Interviewer: What surface does the binder cover on the target, small ribosomal subunit protein uS17 from Lachnospira eligens?

Designer: A stretch of strands and adjoining loops, mixing hydrophobic side chains with basic ones. The 92-residue minibinder meets it with its second and third helices. Nothing here has been made or measured; structures and binding outcomes alike are predictions.

Interviewer: The target sequence is: MEERNLRKTRTGKVISNKMDKTIVVAVQDNVKHPLYNKIVKRTYKLKAHDENNECLIGDVVKVMETRPLSKDKRWRLVEIISRAK

The starting binder, our first parent sequence, is: SDAMRRRLRSMLDNLRSRLDAFEAGAESYSDAMKKMLDFLFDQYDNLIDIYAEIFADDDEDGEEGEAAEEILLDPLNEFGDLLDRFEAAAAQ

Predicted starting complex, target first:
């Protein structure tokens, strides 16, 4: 989130929606690693705010970086790209 | 299902065992190799955290097993490939 004047976005799949107004999203992105001289894939989770509890497990969602909403939650739901079911 | 949970956990345990073996030999690694090993441990931590999140509340329905396979199986295999590359580099 710490880029000046830019809002970072990420796309991933919802892996948990059991907490009120909170989704956990598994994201895969690419990182450049100097030793490998190649881009490698990284998979990790993040927590995002889902104000209306609208996400289901397996949904593909877009989230956007925001100021910390809690200790570990610094993303918010922007849109549901596709439904799992 | 319990089968997918067990399979994925077995894969994670095997990957951790390989990482521990690399760590045991890390005293003689270059700074670059030590940084790479740190990166690999971070990636393992990410994967185990995802596993734990998916199975946190004891999967009372089968949906979690399918989600876990869809999300973790390919990344775990790719991580194994990454460990193979690290192992080859460490042997140089």
């Amino acid at each position: 989130m710490e880029e000046r004047n830019l809002r970072k976005t990420r796309t991933g799949k919802v892996i948990s929606n059991k907490m009120d107004k909170t989704i956990v999203v598994a994201v895969q992105d690419n990182v450049k690693h100097p030793l490998y001289n190649k881009i490698v894939k990284r998979t990790y989770k993040l927590k995002a705010h889902d104000e209306n509890n609208e996400c289901l497990i397996g949904d593909v969602v877009k989230v956007m970086e925001t100021r910390p909403l809690s200790k570990d939650k610094r993303w918010r739901l922007v849109e549901i790209i596709s439904r799992a079911k | 299902s319990d089968a997918m949970r067990r399979r994925l956990r077995s894969m994670l345990d095997n990957l951790r065992s390989r990482l521990d073996a690399f760590e045991a030999g890390a005293e003689s690694y270059s700074d670059a190799m030590k940084k790479m090993l740190d990166f690999l441990f971070d990636q393992y931590d990410n994967l185990i955290d995802i596993y734990a999140e998916i199975f946190a509340d004891d999967d009372e329905d089968g949906e979690e097993g399918e989600a876990a396979e869809e999300i973790l199986l390919d990344p775990l295999n790719e991580f194994g490939d990454l460990l193979d590359r690290f192992e080859a580099a460490a042997a140089q």

Take I48→R/D57→G. Binder I48 has no steady target contact, while D57 forms a salt bridge with target K18. Better, worse or equivalent?

Designer: Far worse, by prediction, with no reliable pose. Arginine might disturb the binder's own packing, but the substitutions aren't separated.

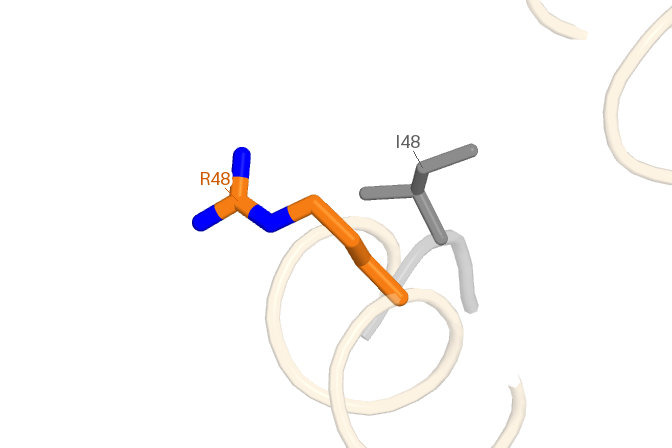
I48→R overlaid on the parent pose, old side chain gray and new orange, with no target residues (otherwise blue) near enough to draw. Only one of the repeated predictions is pictured each time, with dashes for its possible hydrogen bonds; some don't hold up in repeat predictions, and the text doesn't count them.

Interviewer: In D49→W/E53→W, D49 rests against target K45. E53 touches target I15, S16 and V24, hydrogen-bonding to S16 and pairing with K45. Should binding be worse?

Designer: Yes, far worse, and the model cannot settle on a pose. Two bulky rings replacing acids beside a lysine probably fit poorly.

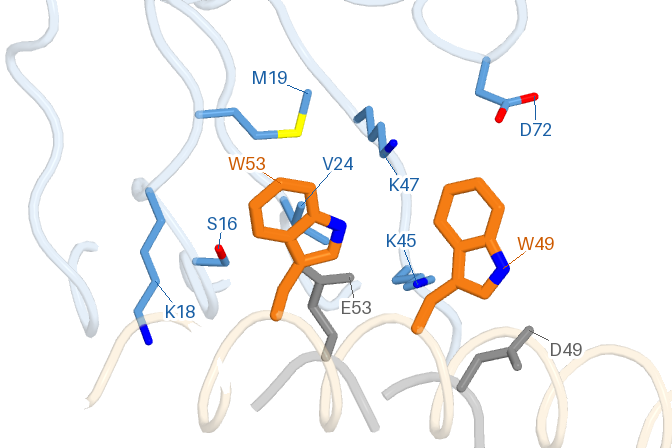
D49→W/E53→W overlaid on the parent pose, near target S16, V24 and K45.

Interviewer: Is L40→K/F86→Y favourable? L40 has no regular target contact, and F86 grazes target Y36.

Designer: No, it is predicted to be strongly unfavourable, with no dependable placement. Both add polarity, possibly where the binder's helices need hydrophobic packing.

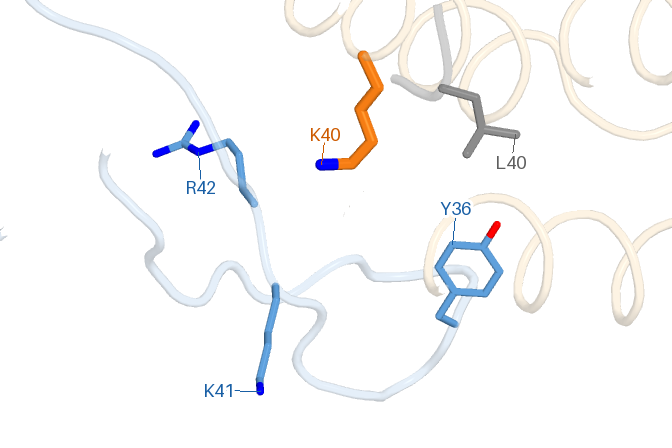
L40→K overlaid on the parent pose, near target Y36, K41 and R42.

Interviewer: P75 brushes target Q28 and T43. Does P75→Y compromise recognition?

Designer: Yes, severely in the prediction, which leaves the pose uncertain. Tyrosine may be too large here.

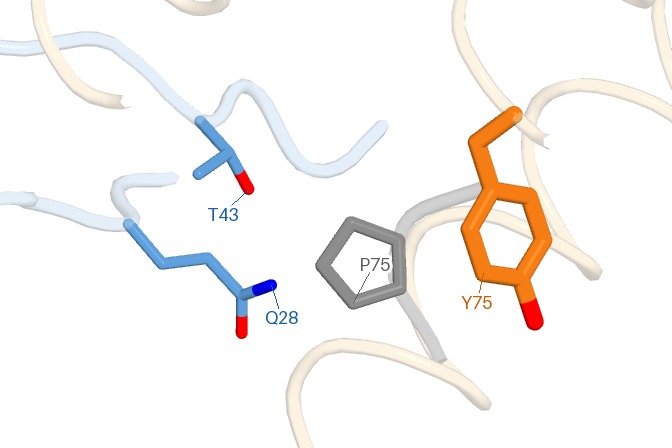
P75→Y overlaid on the parent pose, near target Q28 and T43.

Interviewer: E53→D/D57→W changes the acids paired with target K45 and K18. Does it hold on more tightly?

Designer: Seemingly not; its predicted grip loosens greatly, and no convincing pose emerges. Aspartate may fall short of glutamate's partners, though tryptophan could also be responsible.

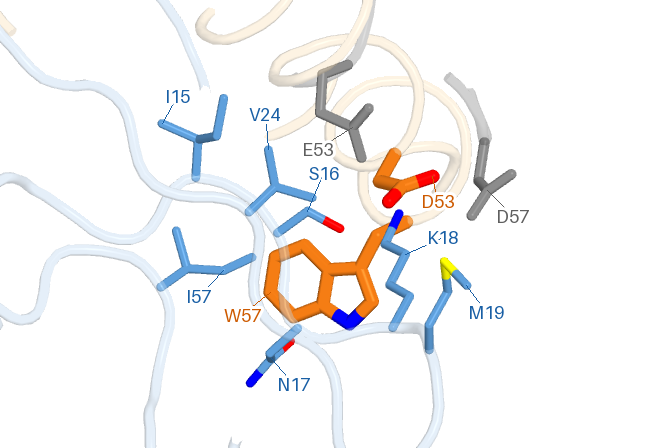
E53→D/D57→W overlaid on the parent pose, near target I15, S16 and K18.

Interviewer: M36 lies against target H33, L35 and Y36, and F39 against target V31, H33 and V40. Does binding drop with M36→H/F39→I?

Designer: Yes, predicted binding drops. H36 keeps those neighbours and adds hydrogen bonds to target H33 and Y36, but I39 reaches only target P34. The bonds may not repay the lost aromatic packing.

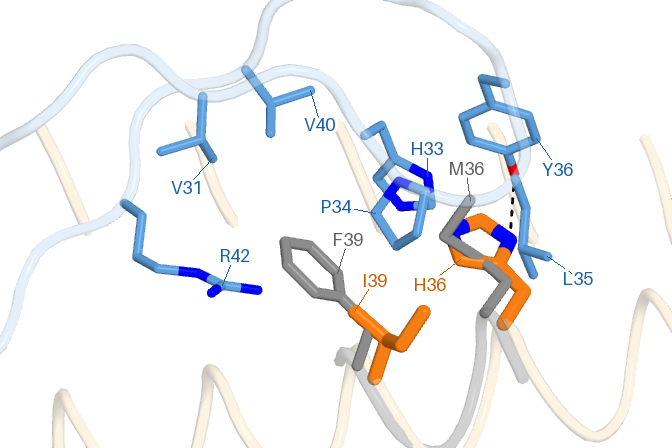
M36→H/F39→I with target V31, H33, P34, L35, Y36 and V40.

Interviewer: How does D57→Y/A67→Y compare? D57 pairs with target K18, and A67 just reaches target I57.

Designer: It is predicted to be equivalent. Y57 leans on K18, while Y67 touches target I15, I57 and G58 and hydrogen-bonds to target V14's backbone. Extra contacts bring no clear gain, so the parent sequence stays.

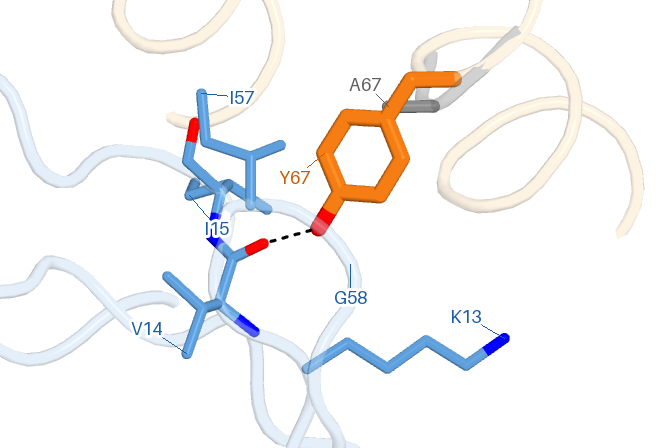
A67→Y with target V14, I15, I57 and G58.

Interviewer: Should P75→D, replacing that light contact with target Q28 and T43, bind worse?

Designer: Yes, far worse in the model. D75 hydrogen-bonds to Q28 and touches T43, but contacts shift elsewhere: despite some gains, binder I50 loses T43 and binder I54 loses target I15. Since tyrosine also fares poorly, proline's shape may help seat the helix.

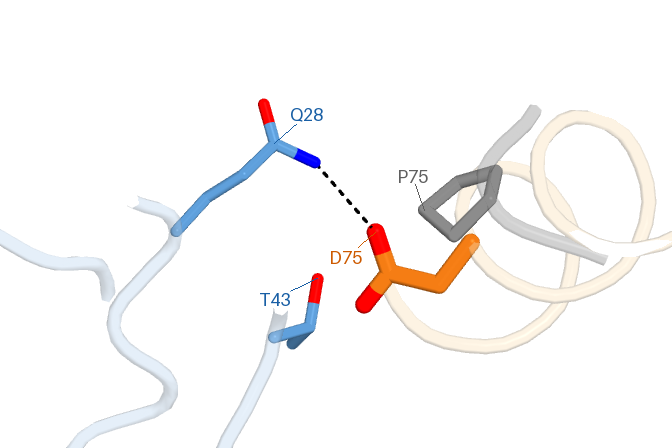
P75→D with target Q28 and T43.

Interviewer: Is F39→Y/E63→Y favourable? F39 sits on target V31, H33 and V40; E63 has no steady partner there.

Designer: No, the prediction is unfavourable. Y39 retains only H33, and Y63 finds no lasting target contact. Losing the valines is a plausible cause.

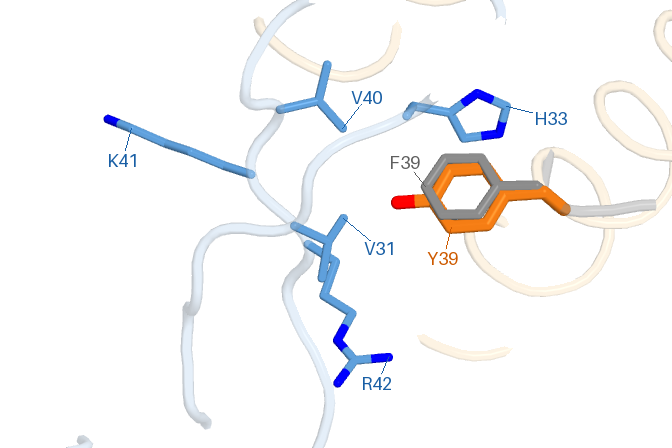
F39→Y with target V31, H33 and V40.

Interviewer: I50 nestles against target T43 and Y44. Does I50→F compromise recognition?

Designer: Yes, predicted recognition suffers greatly, with no trustworthy pose. The ring probably doesn't fit isoleucine's space.

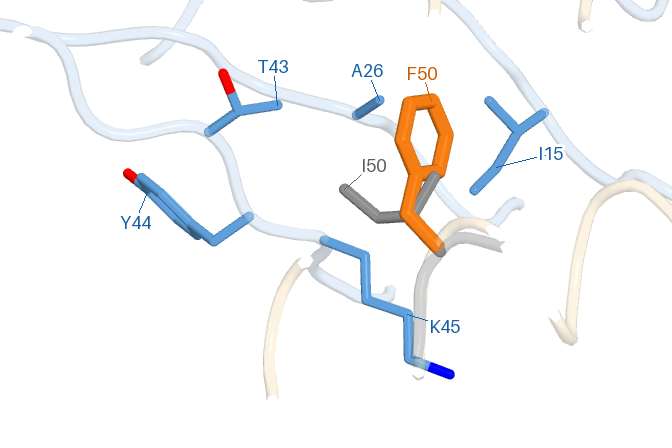
I50→F overlaid on the parent pose, near target T43 and Y44.

Interviewer: Does F39→Y alone, at that target V31, H33 and V40 patch, tighten the hold?

Designer: Seemingly not; the modelled grip loosens. Again only H33 remains, so this substitution suffices for a loss. Isoleucine also lost both valines, suggesting the patch suits a nonpolar ring.

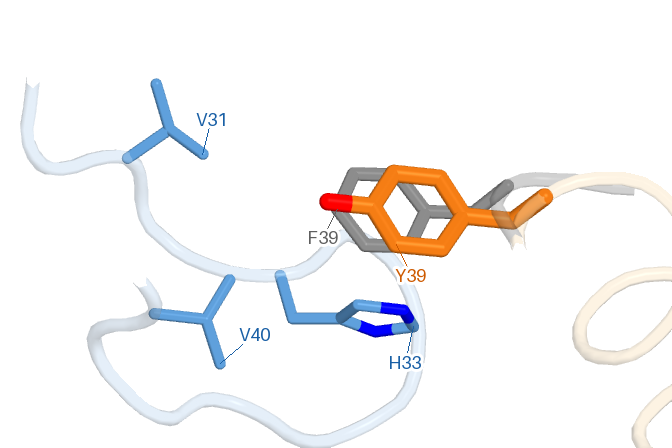
F39→Y alone, with target V31, H33 and V40.

Interviewer: And F86→Y alone, where phenylalanine skims target Y36: does binding go down?

Designer: Yes, predicted binding falls sharply, without a reliable pose, so L40→K isn't needed to explain the earlier loss. So slight a contact doesn't account for this; the hydroxyl may upset the binder's core.

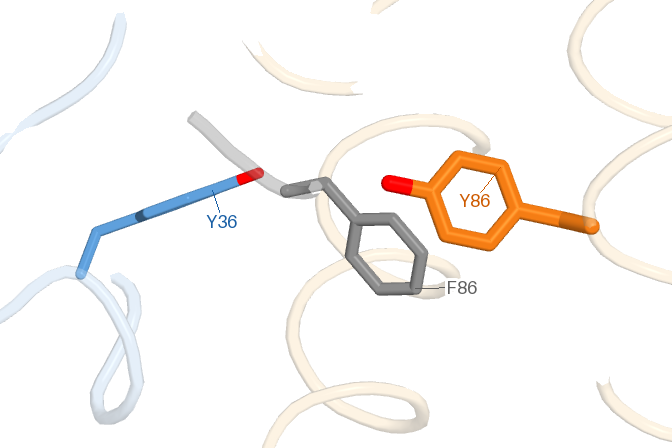
F86→Y overlaid on the parent pose, near target Y36.

Interviewer: Evaluate E64→Q/E78→Q. E64 forms a salt bridge with target K18, and E78 lightly touches target Q28 and K41.

Designer: A better binder, by prediction, and it becomes the parent sequence. Q64 only grazes K18, and Q78 only K41. These contacts don't explain the gain, and neither substitution can take sole credit.

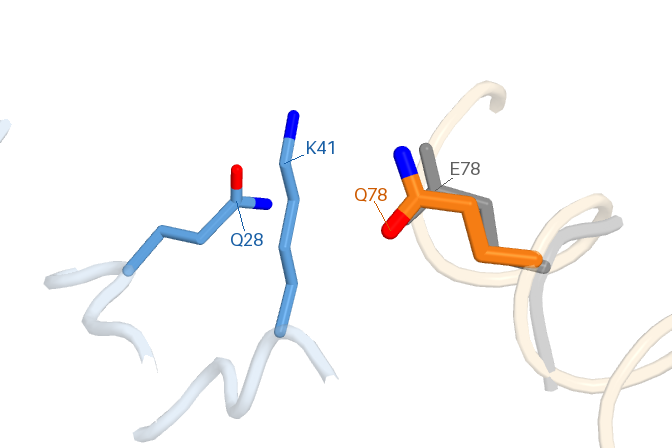
E78→Q with target Q28 and K41.

Interviewer: A89 makes glancing contact with target Y36. Should A89→L bind worse?

Designer: No, it is expected to bind about the same. L89 has no steady target contact, though binder R85 now meets Y36. The position seems peripheral, and alanine stays.

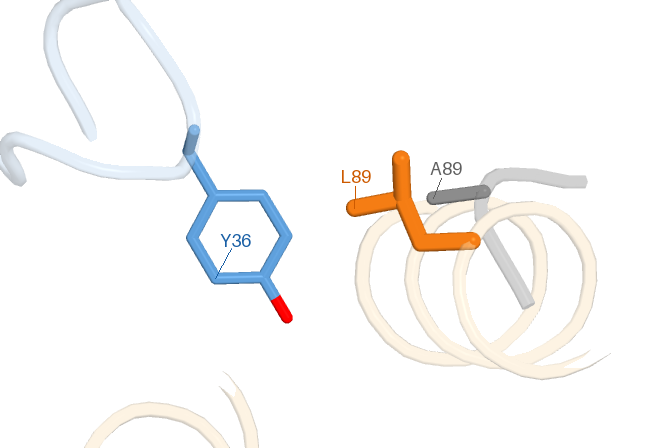
A89→L with target Y36.

Interviewer: R85 sits near target K38, which is also positive. Is R85→E favourable?

Designer: Yes, it is predicted to be favourable, and we carry it forward. E85 forms a salt bridge with K38 and a hydrogen bond to target H33, while binder M33 contacts target L35. Turning repulsion into attraction is the likely reason.

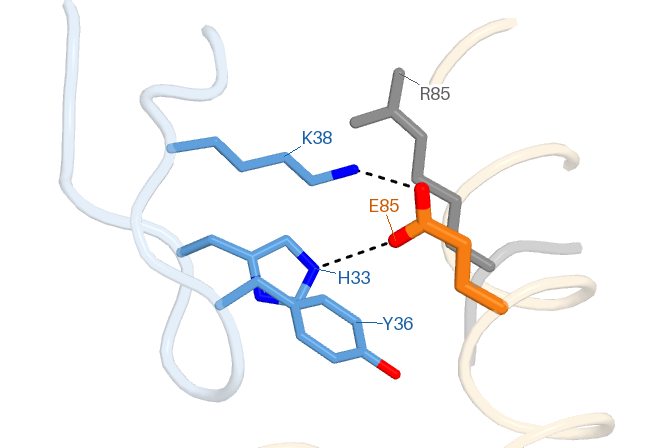
R85→E with target H33, Y36 and K38.

Interviewer: Does E53→L/E70→V compromise recognition? E53 bonds with target S16 and K45, and E70 pairs with target K13.

Designer: Yes, heavily in the prediction. L53 still touches target I15, S16 and V24, and V70 touches K13, but the hydrogen bond and both salt bridges vanish. Binder L47 gains target T43, while P75 loses it and I71 loses target A26. Hydrophobic contact apparently cannot replace those polar interactions together.

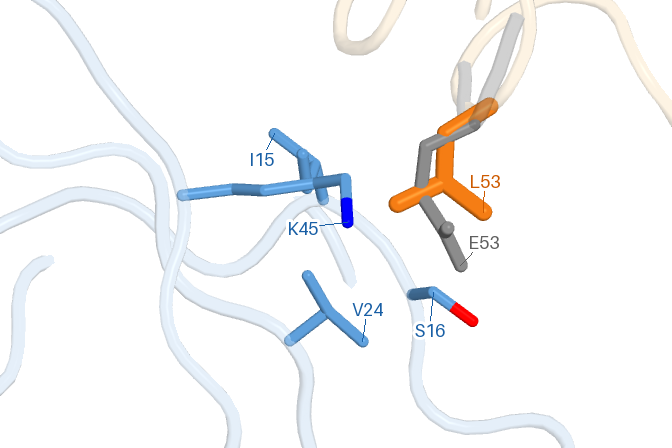
E53→L with target I15, S16, V24 and K45.

Interviewer: Does D57→G/A67→R hold more tightly? D57 pairs with target K18, and A67 now has no steady target contact.

Designer: Seemingly yes; its predicted grip improves, making it the parent sequence. G57 gives up the salt bridge, R67 lies against target I57, and binder L47 gains target T43. The added packing may help, though the substitutions aren't separated. Glycine's tolerance here casts suspicion on I48→R in the first mutant, albeit in a different background.

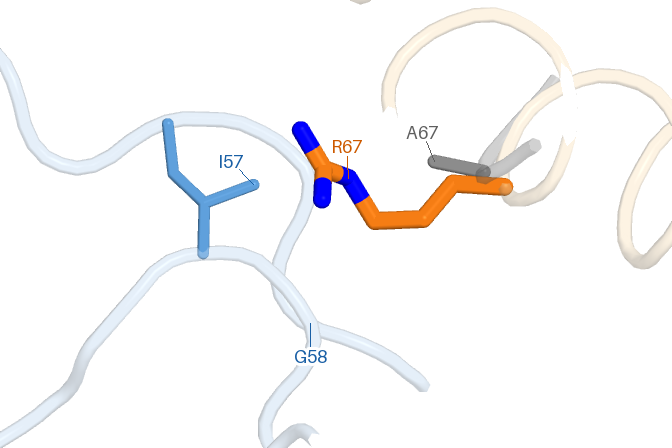
A67→R with target I57 and G58.

Interviewer: Does binding go down with I50→S, at the contact with target T43 and Y44?

Designer: Yes, predicted binding drops steeply, and the pose is unresolved. With serine and phenylalanine both faring poorly, the site seems to need a medium-sized hydrophobic side chain.

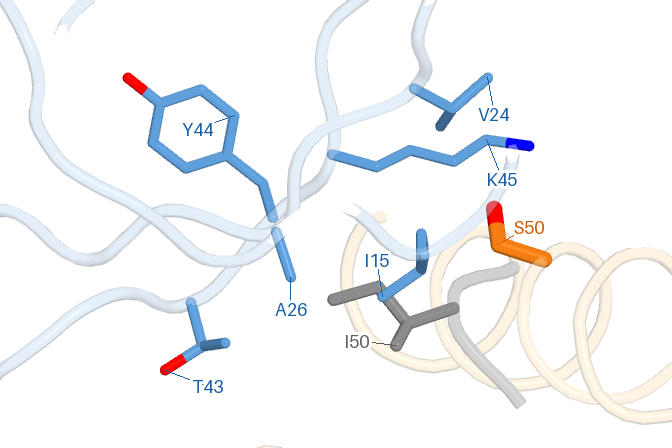
I50→S overlaid on the parent pose, near target T43 and Y44.

Interviewer: Which design comes out best overall?

Designer: The one carrying D57→G/E64→Q/A67→R/E78→Q/R85→E. It has a confident modelled interface and is predicted to bind far better than the start. Its sequence is: SDAMRRRLRSMLDNLRSRLDAFEAGAESYSDAMKKMLDFLFDQYDNLIDIYAEIFAGDDEDGEQGERAEEILLDPLNQFGDLLDEFEAAAAQ

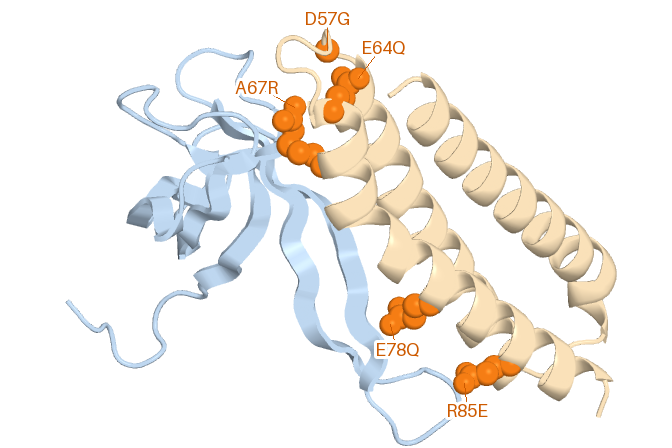
The final complex, target pale blue and binder pale orange, with substituted side chains as orange spheres.

Interviewer: What does this target want from a binder?

Designer: The predictions favour closely fitted hydrophobic side chains: phenylalanine at binder position 39 against target V31 and V40, and isoleucine at 50 against target T43 and Y44. Binder M33 and M36 cover the target's L35 loop, with L47, I54 and I71 along the strands. P75 and F86 are best retained.

They also favour selectively placed glutamates: binder E53 for target S16 and K45, E85 for target H33 and K38, and probably E70 for target K13. Salt bridges to target K18 appear dispensable. The best design instead has binder R67 on target I57, and Q78 hydrogen-bonded to target K41's backbone.

They argue against a positive charge facing target K38, tyrosine at binder positions 39, 75 or 86, a bulky or small polar residue at 50, and accepting a new hydrogen bond at the cost of established packing.